# Designing a minibinder for Mycoplasmatota uracil phosphoribosyltransferase

Target, uracil phosphoribosyltransferase: MEIRVTHPLIASEISKIRQRTTLIDFRASIRKISTLLAFSVLEKLTTEEFQSISVLDEKFSGKKITNQVVFVPILRAGFGMVEPFLDLLPDSKVAPIGLKRNLDLSIQNYFQDLPSPESNSVAIILDPILATGNSLVSAIDLLVEKGFRKIMVATILTVQQGLDKIKEKYPEIPLFFCQKDTKLNNKGYIIPGIGDAGDRFFGD

Starting binder: MSDKEKIEKFIKQLREVFGEDDYEVRLFAIYMRRRVSGKDFPKSLKEFYESNKGFFDFLFEKKKDYEVVFEDGELKVRRKK

Predicted structure:
């Protein structure tokens, strides 16, 4: 399920980071985009009614979020997206996945420490770039194997090839993205793209 | 010293070595503070470290002159050689 997140500020900030930037400006732009992306992604959360008493001792009918949210940043670049989500849901768990492409182009899982899900658990994968989709399919595979039933993907920049790769195996998973670019080059980079998000976050 | 206290001590050491605003240290702090407080954290920080060496190697790979080790019941960062 493809869900494009549109906003004038997102469009403006993506345009900025297509260009050369300082580390500070790149990180600031990703933070702004991720904040706006979080509003759309977190709209998928569920609520239930509850009854309580206000600070004026008046009864009211309120709503509370029922999900246990787990943010799953794909290291390293995906961690740059996590703080805006945590600002909105500070009690959420954070369970990074470390993936590396081997010389033979297979995906190696360097690190995972996934919690056991509850029936109301929602895993939200964070990765600024969805290029071939291979890394995210591997990440989703790990979450499914761990027992997660509700999984969402939040990404900033993608191409149709990457979206199709995930939908081929997981057609029901919501795939949020801000901008769909034209294609991949022969090195697997999104074109026109923003370069290597990991390098730009960490000054490599 | 509790595992939580050991993690805070290690974060302070990382900030002294790499700076208060180092991004890898920030990511480590955000993750580890939540993880060490979880009910499902391993019985010891040693057990966590040994099972997750890849996380430390991956997160700090850019800091080529330094290594992270577990010695004397604590996480430590030191210059290689």
């Amino acid at each position: 399920m493809e869900i494009r997140v549109t906003h004038p500020l997102i469009a403006s900030e993506i345009s900025k980071i297509r260009q050369r930037t300082t580390l500070i400006d790149f990180r600031a732009s990703i933070r702004k985009i991720s904040t706006l992306l979080a509003f759309s992604v977190l709209e998928k959360l569920t609520t239930e009614e509850f009854q309580s008493i206000s600070v004026l001792d008046e009864k009211f009918s309120g709503k509370k979020i029922t999900n246990q949210v787990v943010f799953v940043p794909i290291l390293r670049a995906g961690f740059g997206m996590v703080e805006p989500f945590l600002d909105l849901l500070p009690d959420s768990k954070v369970a990074p996945i470390g993936l590396k492409r081997n010389l033979d182009l297979s995906i190696q899982n360097y690190f995972q420490d996934l919690p056991s899900p509850e029936s109301n658990s929602v895993a939200i994968i964070l990765d600024p770039i969805l290029a071939t989709g291979n890394s995210l399919v591997s990440a989703i595979d790990l979450l499914v194997e761990k027992g997660f039933r509700k999984i969402m993907v939040a990404t900033i920049l993608t191409v149709q090839q990457g979206l199709d790769k995930i939908k081929e195996k997981y057609p029901e998973i919501p795939l949020f993205f801000c901008q769909k670019d034209t294609k991949l080059n022969n090195k697997g980079y999104i074109i026109p793209g923003i370069g290597d998000a990991g390098d730009r976050f960490f000054g490599d | 010293m509790s595992d939580k206290e050991k993690i805070e001590k290690f974060i302070k050491q990382l900030r002294e070595v790499f700076g208060e605003d180092d991004y890898e240290v920030r990511l480590f702090a955000i993750y580890m503070r939540r993880r060490v407080s979880g009910k499902d954290f391993p019985k010891s920080l040693k057990e966590f470290y040994e099972s997750n060496k890849g996380f430390f190697d991956f997160l700090f790979e850019k800091k080529k002159d330094y290594e992270v080790v577990f010695e004397d019941g604590e996480l430590k960062v030191r210059r290689k050689k």

Every structure and binding effect described here is a computational prediction rather than a measurement.

## Design 1: Y23E/F55L/F58H

Binder Y23, in helix 2, rests against target R27, F201 and F202. In helix 3, F55 touches target L75 and F111, while F58 touches target L75, R76 and Y110.

Predicted binding improves greatly, and this design becomes the parent for further swaps. E23 keeps the tyrosine's contacts, L55 retains F111, and H58 hydrogen-bonds to Y110. An acid beside target R27 and a polar partner for Y110 may both help, although E23 also approaches the like charge of target E83.

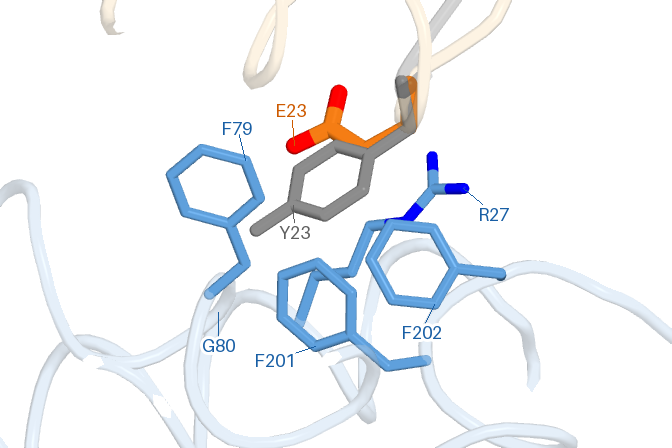
Y23E beside target R27, F201 and F202, with the old side chain gray, the new one orange and target residues blue. Dashes in these pictures mark polar contacts in a single prediction; only those that persist from model to model count as bonds in the text.

## Design 2: F28Y/F48W/N52L

Binder F28 grazes target F79, F48 has no steady partner, and N52 lies against target F111.

Predicted affinity rises, making this the new parent. Y28 settles against F79, W48 hydrogen-bonds to target D113, and L52 keeps F111. Better burial of the two target phenylalanines is a plausible reason, though no swap is isolated.

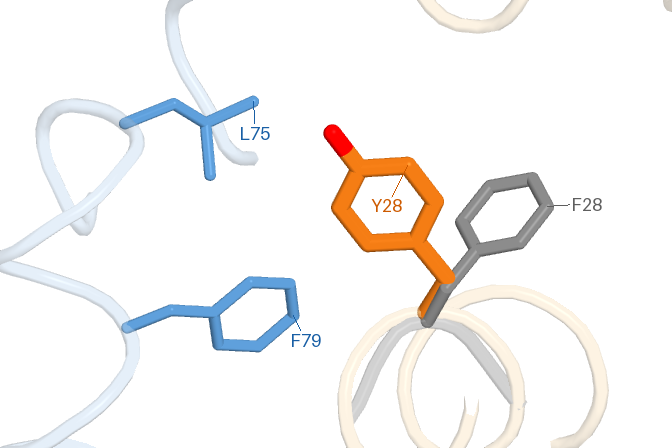
F28Y near target L75 and F79.

## Design 3: E23Q/L27V/Y28F/D40Y

Binder E23 touches target R27, F201 and F202, L27 touches target F79, E83 and F202, and Y28 meets F79. The binder's loop residue D40 pairs with target K93.

The design is predicted to bind far more weakly, so the parent stays. Q23 keeps its packing, but V27 loses E83, F28 disengages, and Y40 trades the salt bridge for packing against target K93 and P115. Several losses probably add up.

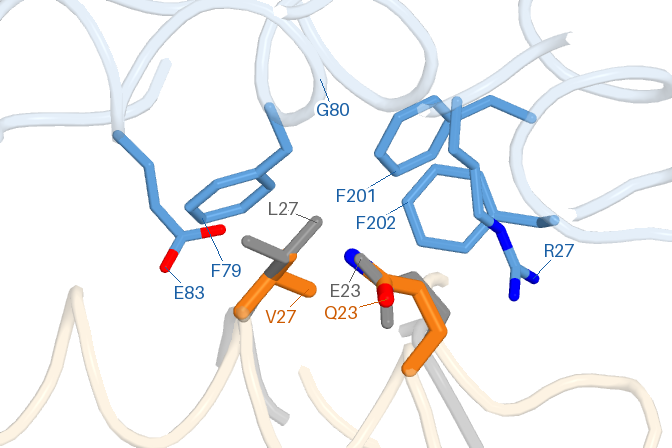
E23Q/L27V among target R27, F79, E83, F201 and F202.

## Design 4: L27V/Y28F/L55I

Binder L27 and Y28 share target F79, while L55 contacts target F111.

Predicted binding is again much weaker than the parent's. I55 adds target L75, but V27 loses target E83 and F28 only brushes F79. With E23 and D40 intact here, suspicion falls on the swaps at 27 and 28, common to both designs.

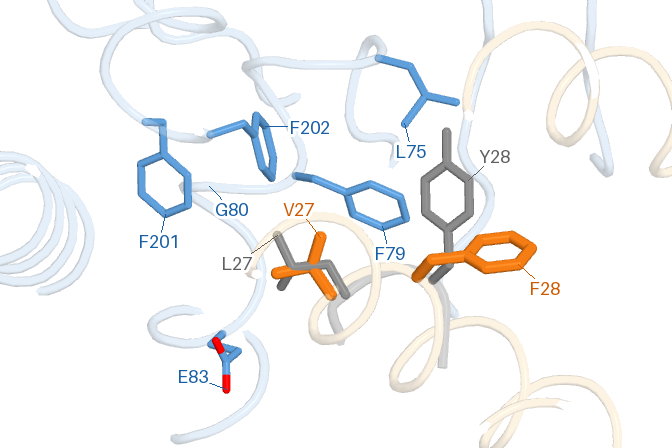
L27V/Y28F near target L75, F79, E83 and F202.

## Design 5: E23Y/Y28F/L52N

These swaps restore starting residues where binder E23 meets target R27, F201 and F202, Y28 meets target F79, and L52 meets target F111.

The prediction scores far below the parent. Y23 hydrogen-bonds to target E83 but leaves F202, F28 loses F79, and binder Y31 loses F111, although N52 still touches it. Poorer coverage of these rings may explain the drop.

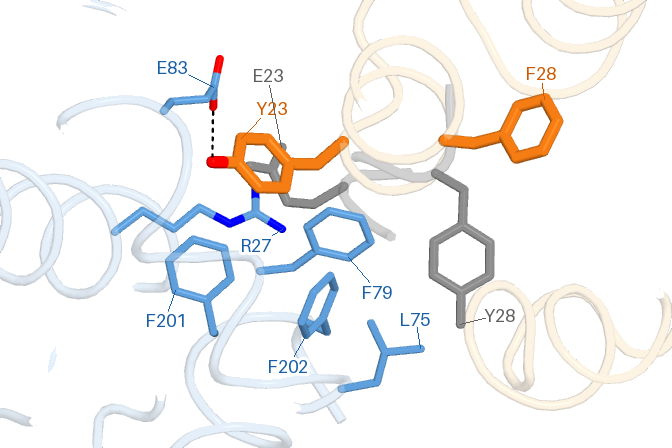
E23Y/Y28F near target R27, F79, E83 and F201.

## Design 6: Y28F/G54E/L55F/H58F

Binder Y28 contacts target F79. In helix 3, G54 skims target Y110, L55 meets target F111, and H58 touches target R76 and Y110.

Predicted affinity falls sharply. E54 makes little contact. F55 spreads onto target L75, F79 and P96, and F58 onto L75, G98 and L99, yet binder F28 disengages and Y31 and L52 lose F111. The larger rings may displace useful neighbors, though Y28F is also a suspect.

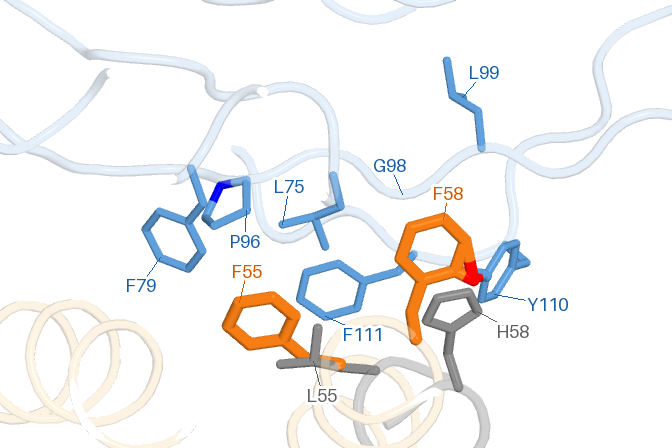
H58F/L55F near target L75, P96, Y110 and F111.

## Design 7: Q13E/I30L/P42E/L45K

Binder I30 leans on target E83. Q13 in helix 1, and P42 and L45 in helix 3, have no steady target contact.

Predicted binding is stronger, and this design becomes the parent. L30 keeps E83, and the other new residues stay off the target. Elsewhere, binder E24 reaches target R76 and Y28 reaches target L75, while W48 loses its hydrogen bond. Helix 2 may sit better, but the swapped residues' own contacts do not explain the gain.

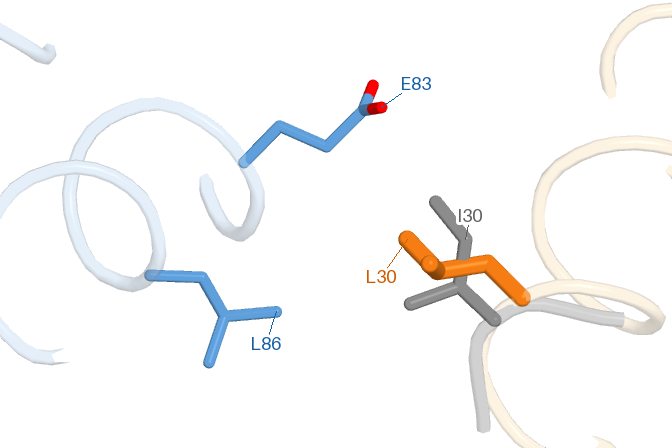
I30L beside target E83 and L86.

## Design 8: E23D/L27V/W48L

Binder E23 spans target R27, F201 and F202, L27 spans target F79, E83 and F202, and W48 only grazes target D113.

Predicted binding is greatly reduced. D23 forms a salt bridge with R27 but loses both phenylalanines, V27 loses E83, and L48 remains marginal. Charge alone seems insufficient at 23, where glutamate's extra methylene may supply the reach for packing.

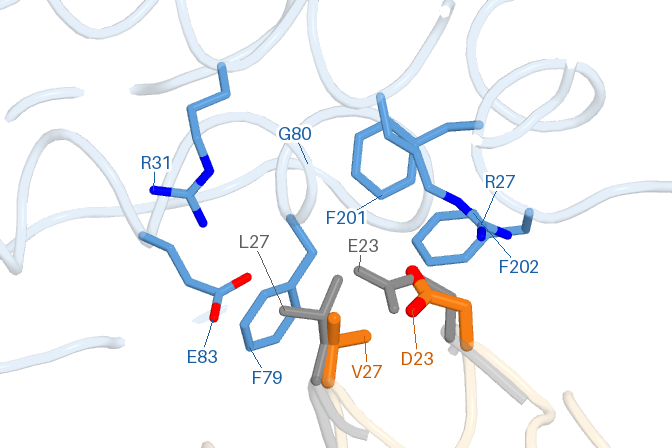
E23D/L27V among target R27, F79, E83, F201 and F202.

## Design 9: E23A/R34Q/E61A

Binder E23 covers target R27, F201 and F202. R34 touches target L86 and hydrogen-bonds to the target backbone at P90 and S92, while E61 pairs with target K100.

The design is predicted to bind much more weakly than the parent. A23 retains only F202, Q34 moves to target K93 and V94, bonding to the latter's backbone, and A61 loses contact. That new bond probably cannot replace what the long, charged side chains supplied.

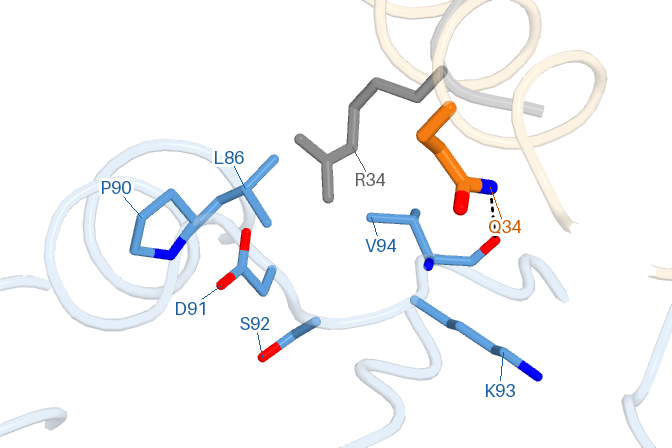
R34Q beside target L86 and residues P90 to V94.

## Design 10: S44L/W48F/E61K

In helix 3, binder S44 has no steady partner, W48 brushes target D113, and E61 forms a salt bridge with target K100.

Predicted affinity falls steeply. L44 and F48 contact the target no more than before, while K61 hardly reaches K100. Replacing the acid opposite a lysine with another lysine is the likeliest cause.

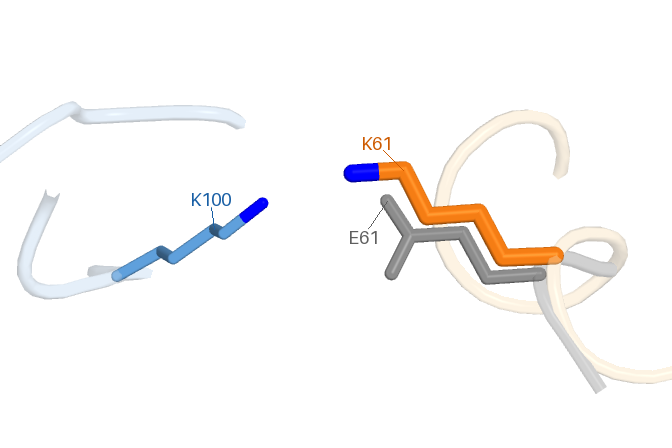
E61K opposite target K100.

## Design 11: R35Q/S51L/L52I

Binder R35 forms a salt bridge with target D113, while S51 and L52 lie against target F111.

Predicted binding is far weaker. Q35 bonds to the backbone of target V94 instead, L51 touches F111 and D113, and I52 loses contact. D113 thus exchanges a charged partner for a nonpolar neighbor, which is probably unfavorable.

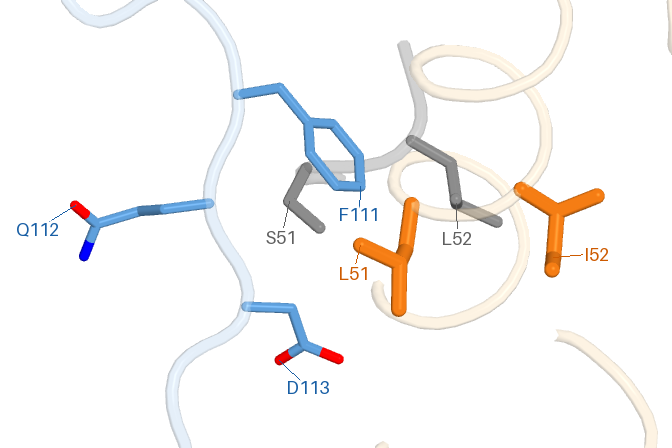
S51L/L52I near target F111 and D113.

## Design 12: E23K/E24S/Y28A/S51I

Binder E23 touches target R27, F201 and F202, and E24 touches F202 while pairing with target R76. Y28 covers target L75 and F79, and S51 meets target F111.

The model scores far below the parent, and its pose shifts. K23 gains a salt bridge to target E83 and I51 adds target D113, but S24 loses R76 and A28 loses both partners. Binder Y31 also leaves F79, V94 and F111, suggesting that helix 2 is unseated.

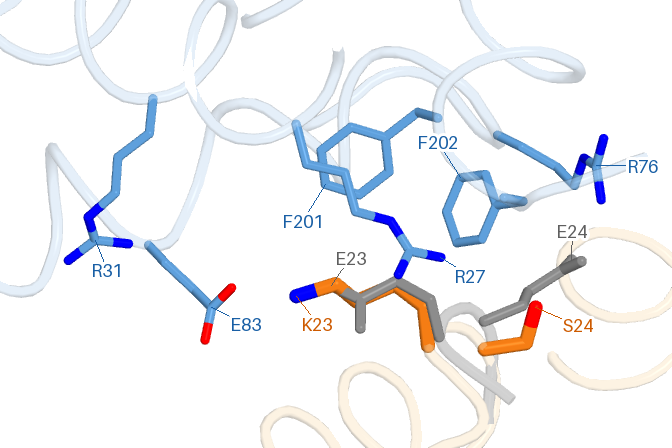
E23K/E24S near target R27, R76, E83 and F202.

## Design 13: E23Q/R26L/E61R

Binder E23 lies against target R27, F201 and F202. R26 pairs with target E83, close to target R31, and E61 pairs with target K100.

Predicted binding is heavily reduced. Q23 loses F201, L26 has no steady contact, and R61 approaches the like charge of target R76. Losing both salt bridges probably outweighs binder W48's renewed hydrogen bond to target D113.

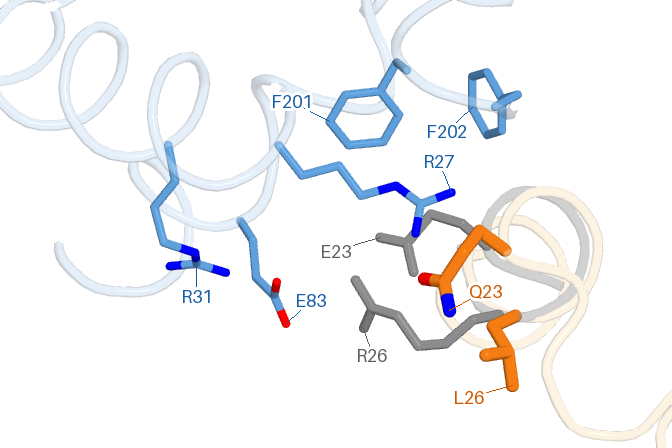
E23Q/R26L near target R27, R31, E83 and F202.

## Design 14: L27F/K39D/L55F

Binder L27 sits among target F79, E83 and F202, loop residue K39 has no steady partner, and L55 touches target F111.

Predicted affinity falls relative to the parent. F27 adds target V82 and F201, F55 adds target L75, and D39 stays clear, but binder Y28 loses L75. As in design 6, bulkier rings may crowd an existing fit.

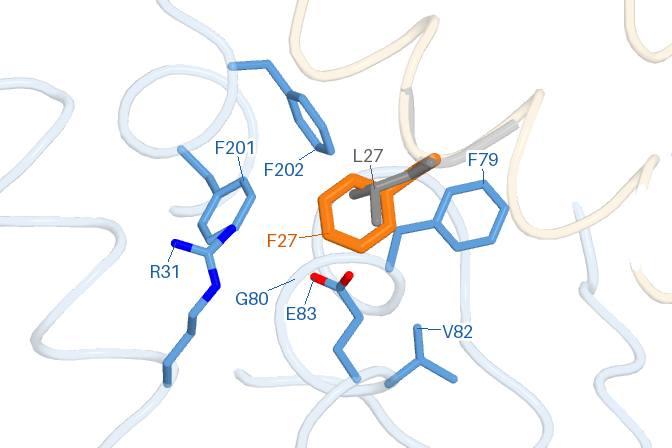
L27F among target F79, V82, E83, F201 and F202.

## Design 15: E24M/L27A/E61K

Binder E24 pairs with target R76 and touches target F202, L27 contacts target F79, E83 and F202, and E61 pairs with target K100.

The design is predicted to bind more weakly than the parent. M24 keeps only F202, A27 keeps only F79, and K61 faces K100's like charge. Lost pairing and packing fit the direction, but the contacts do not explain why the drop is milder than in design 10, which shares E61K.

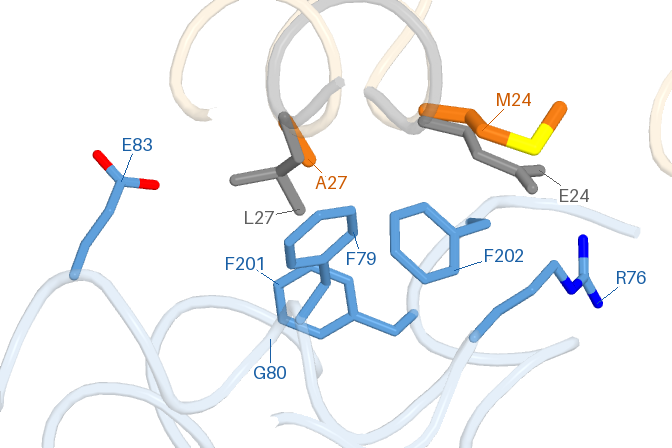
L27A/E24M near target R76, F79 and F202.

## Design 16: L30K/R34W/G54I

Binder L30 touches target E83, R34 meets target L86 and the backbone of P90 and S92, and G54 skims target Y110.

Predicted binding is reduced. K30 forms a salt bridge with E83 and I54 rests on Y110, but W34 moves to target K93 and V94 without backbone bonds. Together with design 9, this suggests that arginine's reach and hydrogen-bond donors suit that loop.

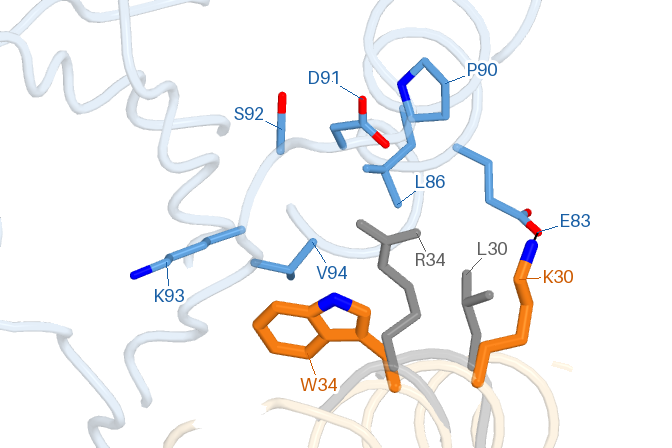
R34W/L30K near target E83, L86, K93 and V94.

## What the predictions favor

Design 7 is the best overall, carrying the swaps of designs 1, 2 and 7. It has a confidently modelled interface and is predicted to bind far more tightly than the start.

Final binder: MSDKEKIEKFIKELREVFGEDDEEVRLYALYMRRRVSGKDFEKSKKEWYESLKGLFDHLFEKKKDYEVVFEDGELKVRRKK

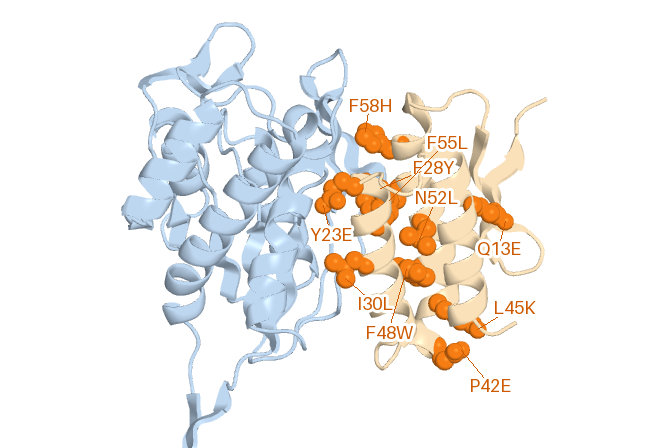
The final complex, with the target pale blue, the binder pale orange and side chains that differ from the start as orange spheres.

Because swaps came in groups, preferences at single positions are inferences. Binder helix 2 carries most of the interface. The predictions favor glutamate at 23 against target R27, F201 and F202, leucine at 27 against target F79 and F202, and tyrosine at 28 over target L75 and F79. Binder Y31, never swapped, links target F79 and F111 and hydrogen-bonds to D113. In helix 3, they favor leucines at 52 and 55 against target F111, a small serine at 51, and histidine at 58 beside target Y110.

Around this core, they favor complementary charges: binder E24 with target R76, R26 with target E83, R35 with target D113, and E61 with target K100. Binder R34 supplies hydrogen bonds to the target backbone at P90 and S92.

Avoid shortening binder residues 23 or 27, removing the hydroxyl at 28, placing phenylalanine at 27, 55 or 58, or making 61 positive. In these predictions, an added contact or salt bridge rarely compensates for disturbing those already in place.